User: The target is nucleoredoxin-like protein 2 isoform X3, from Dermacentor.

Target sequence: MADIFKGKSLIKKDGKSFPAEPVLRDKQLICLYFAAQWCPPCRMFTPVLANVYKDAKEDNLAIEVVFISADRNKQDMLNYMRTSHGDWYGLPFDDPLQRRTALPAAGASRGGYSR

Starting nanobody, numbered sequentially along the chain: QVQLQESGGGLVMTGGSLRLSCAVSGRTDSVGATAWFRQAPGKEREFVSGMILRLGFTYSADSVKDRFTISRDKTKNTVYLQMNSLKPEDTAVYYCAARDKHIILVNSGEFPYDYWGQGTQVTVSS

Folding the sequences together gives this model.
């Protein structure tokens, strides 16, 4: 799992690309967040995770979130990131890992209530 | 290297409550996430609720999100599942699971947990 980012890039909500290794190298916790804009439970979940992420970064916790999109196209993915996500990273839309996991599984919508 | 032991299962009436406990021992400082799963007879194991320990972030399956709450007592290295408003369909063996890696999957049906307990039976009668 840790090696899944070797040689890969990550993107931010403005579409800028970053080599994954420097971004993730010093993180003690990396959260792979599986979601899509078309998923109503995900839309409720994402703001809660964004608040938790913001608080964690303000506390200097070495964490990172990488969004793994099940959106239908790149534009929907970036729109979702811009409108609802924290200031974290996404896996590029065309990465094969995005097709590996059906979303969301087991009704894990949580969101917001995973409190 | 990490051991998990569930307790607190049993028989309870519809509408009742139970609290399951999961004692975590061994290299507990290496655990990044914990979760509860359940398996009813003849069905596949399904995710119930999970927690990212460093963040205190929790999430639950839609079917239980308003009734079940995962929590943790840091001083006892124990994770709990508070189950309220129980229904017969909640009858299952409940498993505690833990992941000791720094990469955590959130909101995924494929959730690779490294350690599993032996399970505790919960039976909800009419």

Expert: All structures and binding effects here are predictions, not experimental measurements.

User: Is binding predicted to be tighter or looser after S108D in the binder?

Expert: Looser. In CDR3, S108 rests against target F34, and the mutant cannot be placed reliably. A negative charge may be unwelcome beside that aromatic ring. The starting design remains the baseline.

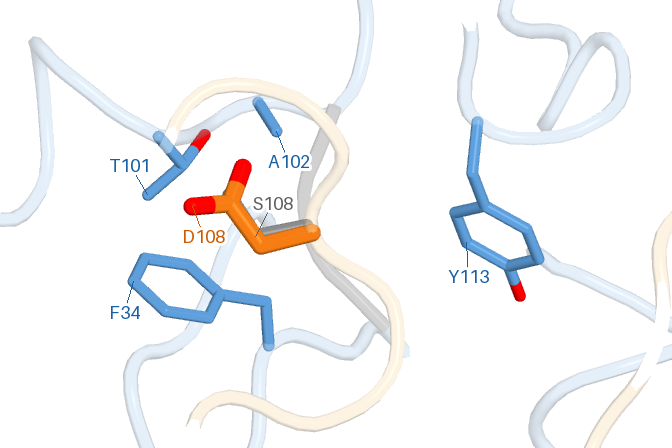
S108D near target F34 and Y113, with the old side chain gray, the new one orange and target residues blue. These views use one predicted model apiece and draw its polar contacts as dashes; the description keeps to bonds found in a majority of the models.

User: Compare the R99K, N107L mutant with the baseline: which is predicted to bind more tightly?

Expert: The baseline, by far. Binder R99 only grazes target M1, while N107 lies against target Y33 and hydrogen-bonds to the F34 backbone. Leucine's side chain cannot make that bond, a plausible cost, but the swaps come together and yield no dependable structure.

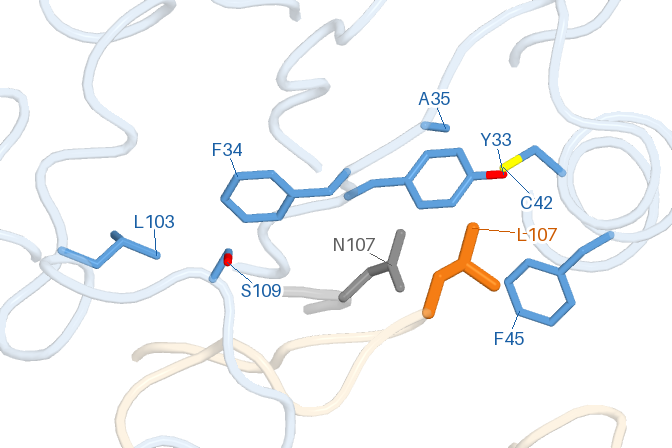
N107L beside target Y33 and F34.

User: True or false: V106M, G109Y and P112W together are predicted to favor binding.

Expert: False; they are expected to disfavor it. Binder V106 pairs its backbone with target L32 and F34 and touches Y33. Binder G109 brushes target A105, and P112 has no lasting contact. All three swaps add bulk, so crowding is possible, though the mutant's placement is uncertain.

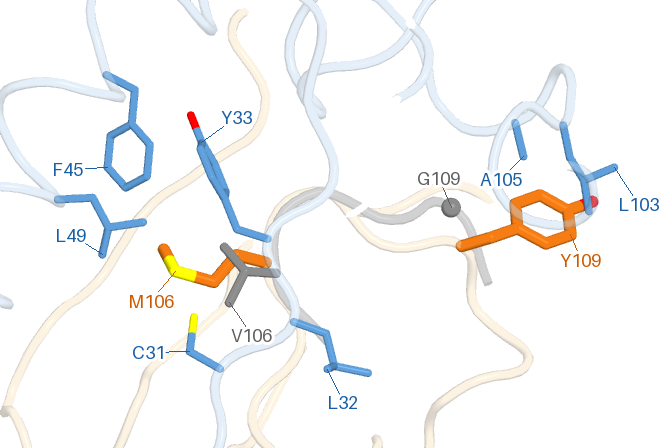
V106M and G109Y with target L32, Y33 and A105.

User: Is the I104K mutant predicted to bind more strongly?

Expert: No, it appears to bind much more weakly. Binder I104 sits against target L29 and forms backbone hydrogen bonds with I30 and L32. No convincing complex emerges with lysine, perhaps because burying a charge there is costly.

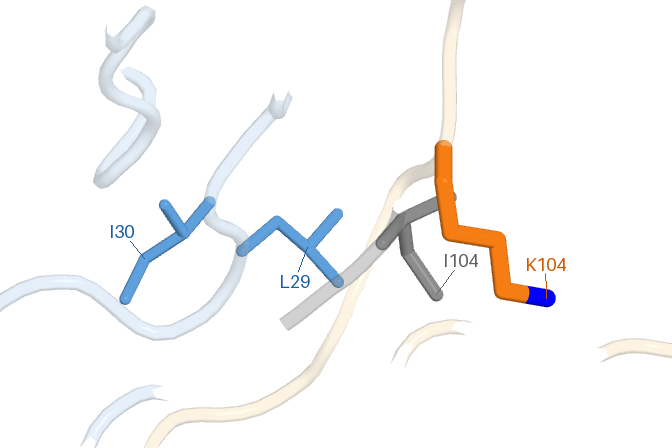
I104K beside target L29 and I30.

User: Consider R54L with L105N. Does the pair raise, lower or preserve predicted binding?

Expert: It raises it, making this the new baseline. In CDR2, R54 touches target L29 and hydrogen-bonds to Q28; leucine gives up that bond but nestles among the nonpolar L29, L61 and I63. Binder N105 keeps leucine's contact with target F34 but drops M1 and L32.

The binder also shifts: among other changes, its V106 gains target C31 but loses the backbone bond to F34, and its Y59 leaves target F45. Hydrophobic packing at 54 may help, but neither swap is tested alone.

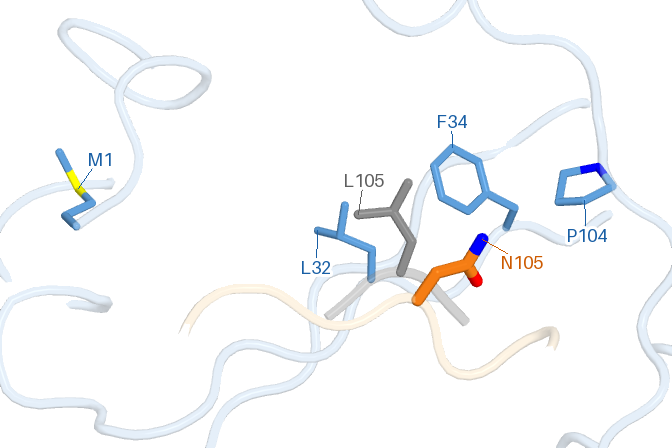
L105N with target M1, L32 and F34.

User: What would you anticipate from Y59A with V106G?

Expert: A steep decline in predicted binding. Binder Y59 now has no stable contact, whereas V106 touches target C31 and Y33 and bonds to the L32 backbone. Glycine could remove that packing and loosen the strand, though the double mutant gives no trustworthy structure to check.

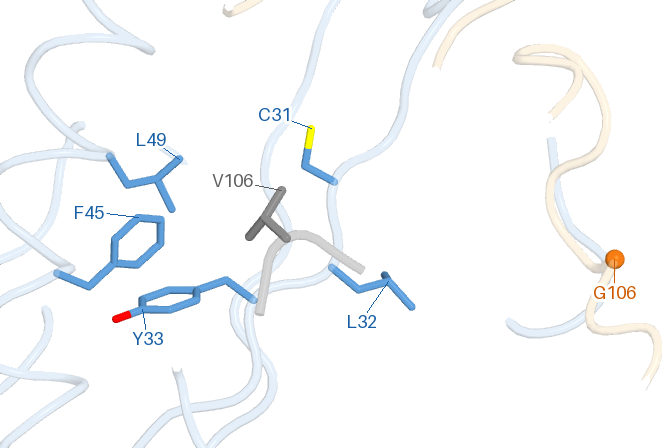
V106G laid onto the earlier design's pose, near target C31, L32 and Y33.

User: Tighter or looser after L54F with I104K?

Expert: Much looser, in the prediction, with no clear binding arrangement. The baseline's L54 meets target L29, L61 and I63, and its I104 also leans on L29. I104K is already very damaging alone in the starting design, so this says little about phenylalanine at 54.

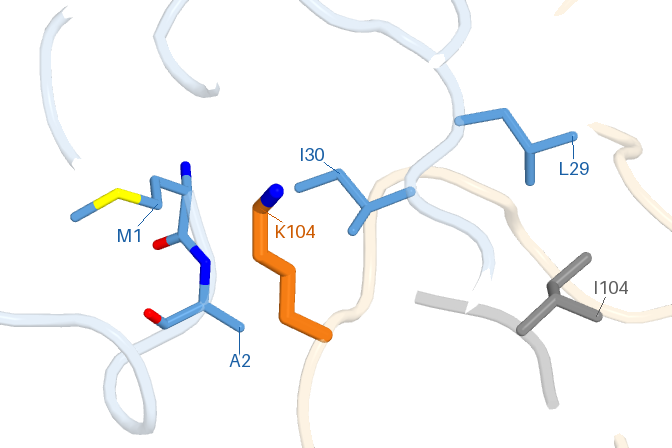
I104K laid onto the earlier design's pose, near target L29 and I30.

User: Which is expected to bind more tightly, the H102K mutant or the baseline?

Expert: The mutant, which becomes the baseline. In CDR3, K102 keeps histidine's backbone hydrogen bond with target I30 and adds packing against that residue. Lysine's long, flexible hydrocarbon stem may supply the better fit.

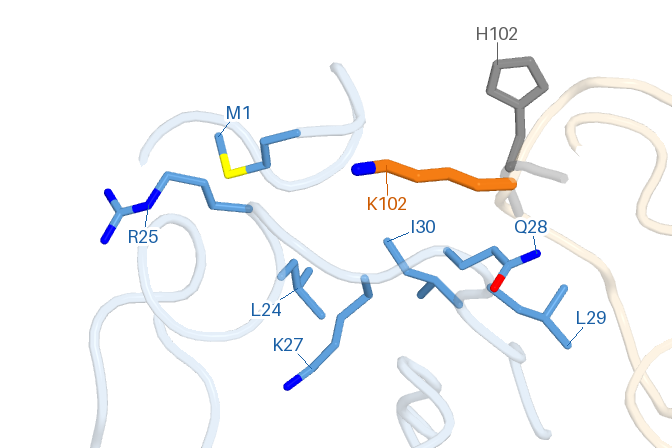
H102K beside target Q28, L29 and I30.

User: True or false: combining F57Q, T58F and N105W would favor binding.

Expert: False; it is predicted to disfavor binding. In CDR2, F57 covers target F45, V48, L49 and V52, a nonpolar helical face. Of these, glutamine keeps only F45, adding a hydrogen bond to the target's G112 backbone. Binder T58F trades hydrogen bonds with target S109 for packing along G112 to S114, while W105 still meets target F34. Uncovering the helix may outweigh the gains.

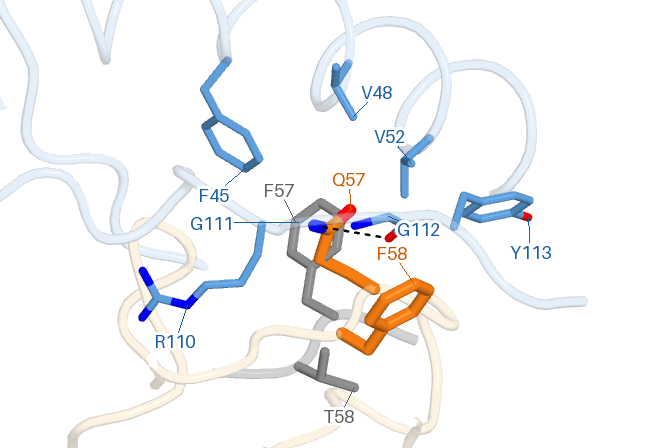
F57Q and T58F with target F45, V52, G112 and Y113.

User: Is the L55I mutant predicted to bind more strongly?

Expert: Yes, it appears to, and the swap carries forward. Both side chains touch target L29 and V52. Nearby, binder I52 gains target L29, while binder F57 loses V48. Isoleucine's branching may fit better, but the contacts do not clearly explain the gain.

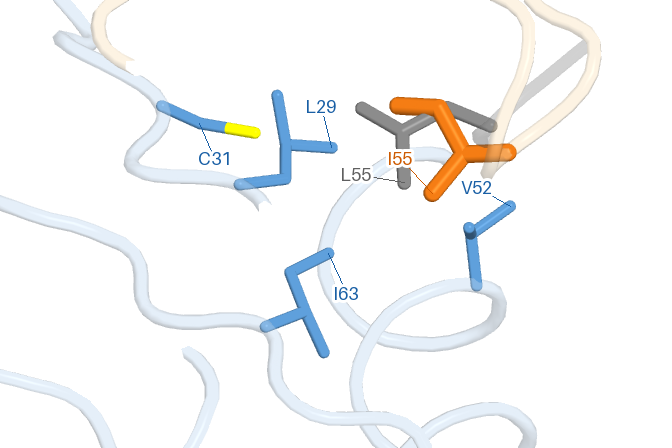
L55I with target L29 and V52.

User: Consider T58S with Y59P. Is binding raised, lowered or preserved?

Expert: Predicted binding is sharply lowered. Binder T58 hydrogen-bonds to the target's S114 backbone and Y59 skims G112; neither replacement holds a contact. The binder moves, and its F57 loses target L49. Proline may distort the backbone here, though the serine could also contribute.

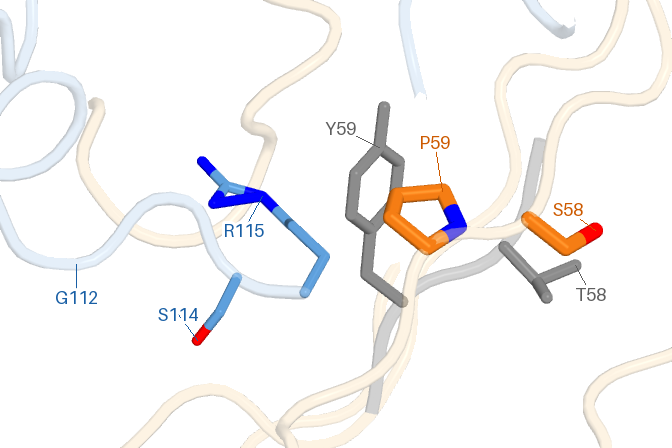
T58S and Y59P near target G112 and S114.

User: What would you expect from L54M, F57L and I104V together?

Expert: An improvement in predicted binding, so all three join the baseline. Binder M54 adds target Q28 and I63 to L29 and L61. Binder L57 keeps target F45 and V52 but loses L49, and V104 retains isoleucine's contacts while adding target C31. Binder G56 and T58 also gain backbone bonds with target S114 and G112, respectively. These nonpolar replacements may let the loops settle more snugly, but no single swap can take the credit.

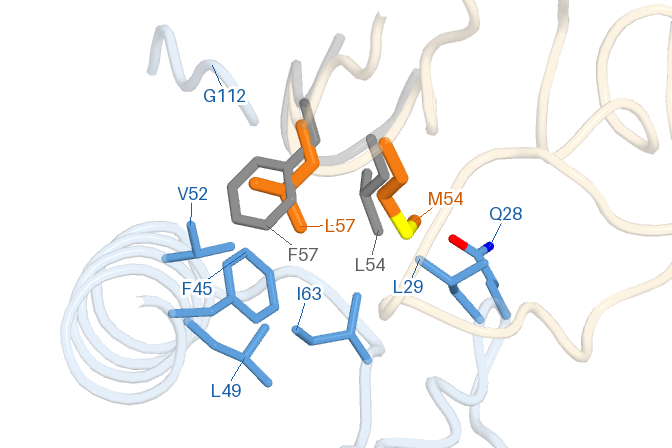
F57L and L54M with target Q28, L29, F45, V52 and I63.

User: Tighter or looser after I55F?

Expert: Far looser, as modelled. Binder I55 touches target L29, V52 and I63. Phenylalanine leaves L29 and additionally reaches C31, L49, Y53, A56 and V65. Meanwhile, binder I52 loses target L29, and binder M54 and K102 lose Q28. The ring may wedge its neighbors away, so touching more residues need not mean a better fit.

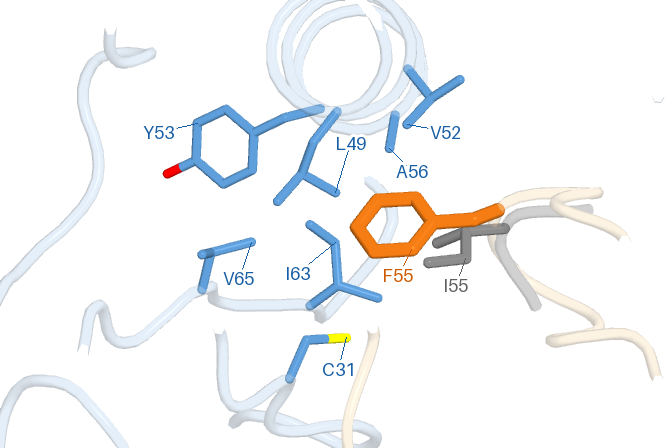
I55F among target C31, V52, Y53 and I63.

User: Compare the Y59L, N105V, V106W mutant with the baseline: which is predicted to hold more tightly?

Expert: The baseline, by a wide margin. Binder L59 gains target F45, and V105 adds target L32. Binder W106 keeps its backbone bond and target Y33, but exchanges C31 and L49 for F45. Binder I55, V104 and N107 also lose packing. Tryptophan may be too large, although its effect is not isolated.

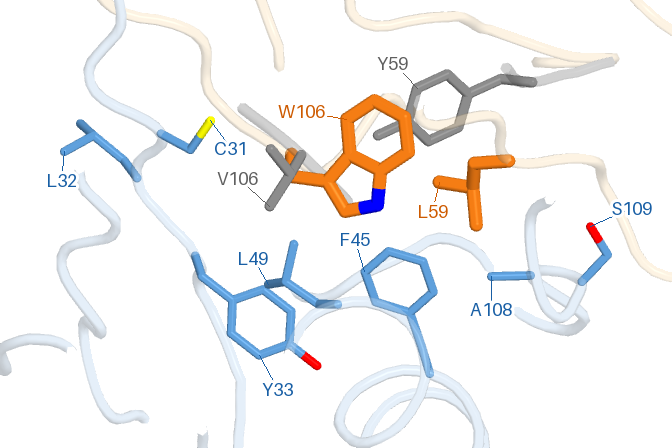
V106W and Y59L with target C31, Y33, F45 and L49.

User: True or false: M54N, I103W and N107S together would favor binding.

Expert: False; they are predicted to disfavor it heavily. Of methionine's partners, binder N54 retains only target L29. Binder W103 trades target A2 for M1, and S107 keeps the bond to target F34 but loses Y33 and P104. The binder shifts, and its G56 and T58 lose their backbone bonds. Reduced packing at 54 and 107 is one plausible cause.

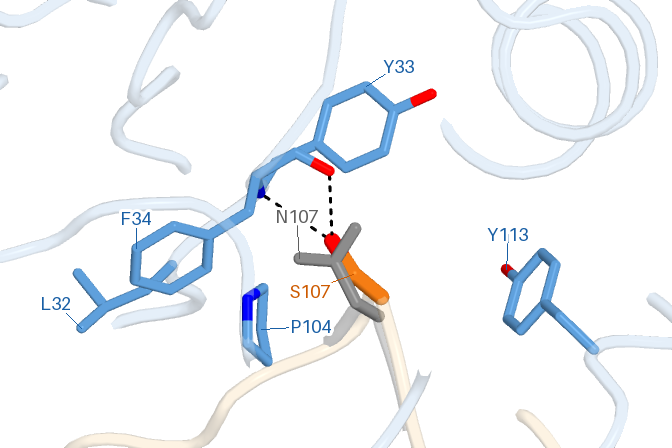
N107S beside target Y33, F34 and P104.

User: Is the I103T mutant predicted to bind more strongly?

Expert: No, it appears comparable, and the baseline stays. Binder I103 touches target A2, I30 and L32; threonine keeps only I30, and binder L57 loses target F45. This suggests the extra packing at 103 is dispensable.

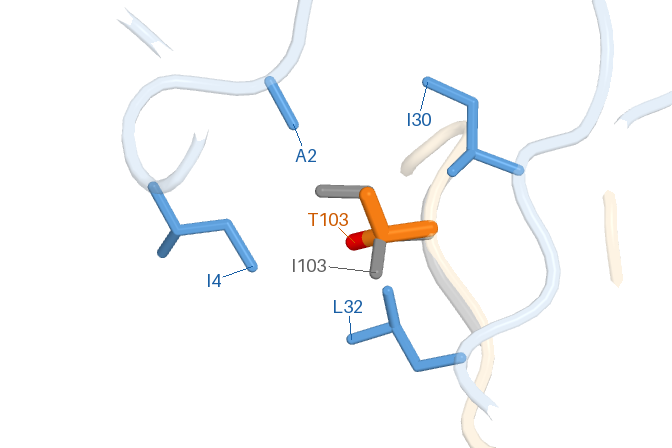
I103T with target A2, I30 and L32.

User: Which design comes out best, and what does this target want?

Expert: The best carries R54M, L55I, F57L, H102K, I104V and L105N. It is predicted to bind far better than the start, with a confidently modelled interface.

Final sequence: QVQLQESGGGLVMTGGSLRLSCAVSGRTDSVGATAWFRQAPGKEREFVSGMILMIGLTYSADSVKDRFTISRDKTKNTVYLQMNSLKPEDTAVYYCAARDKKIVNVNSGEFPYDYWGQGTQVTVSS

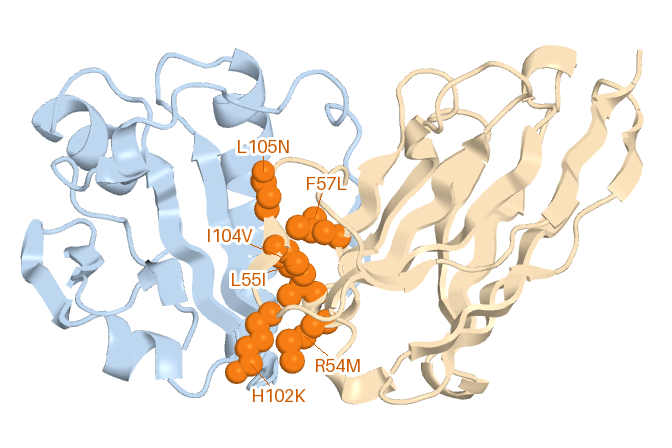
The final complex, with the target pale blue, the binder pale orange and side chains that differ from the start as orange spheres.

The predictions favor a CDR3 strand whose backbone at 102, 104 and 106 pairs with target I30 and L32. They favor lysine at 102, compact nonpolar side chains at 104 and 106 beside target C31, and asparagine at 107 bonding to the target's F34 backbone. Binder position 103 tolerates threonine.

In CDR2, they favor methionine or leucine at 54 and isoleucine at 55 around target L29 and I63, a hydrophobic residue at 57 against target F45 and V52, and backbone bonds from G56 and T58 to the target's tail.

They argue most directly against lysine at binder position 104, phenylalanine at 55 and aspartate at 108. Proline at 59 and glycine or bulky residues at 106 also look risky, though that evidence comes only from combined swaps.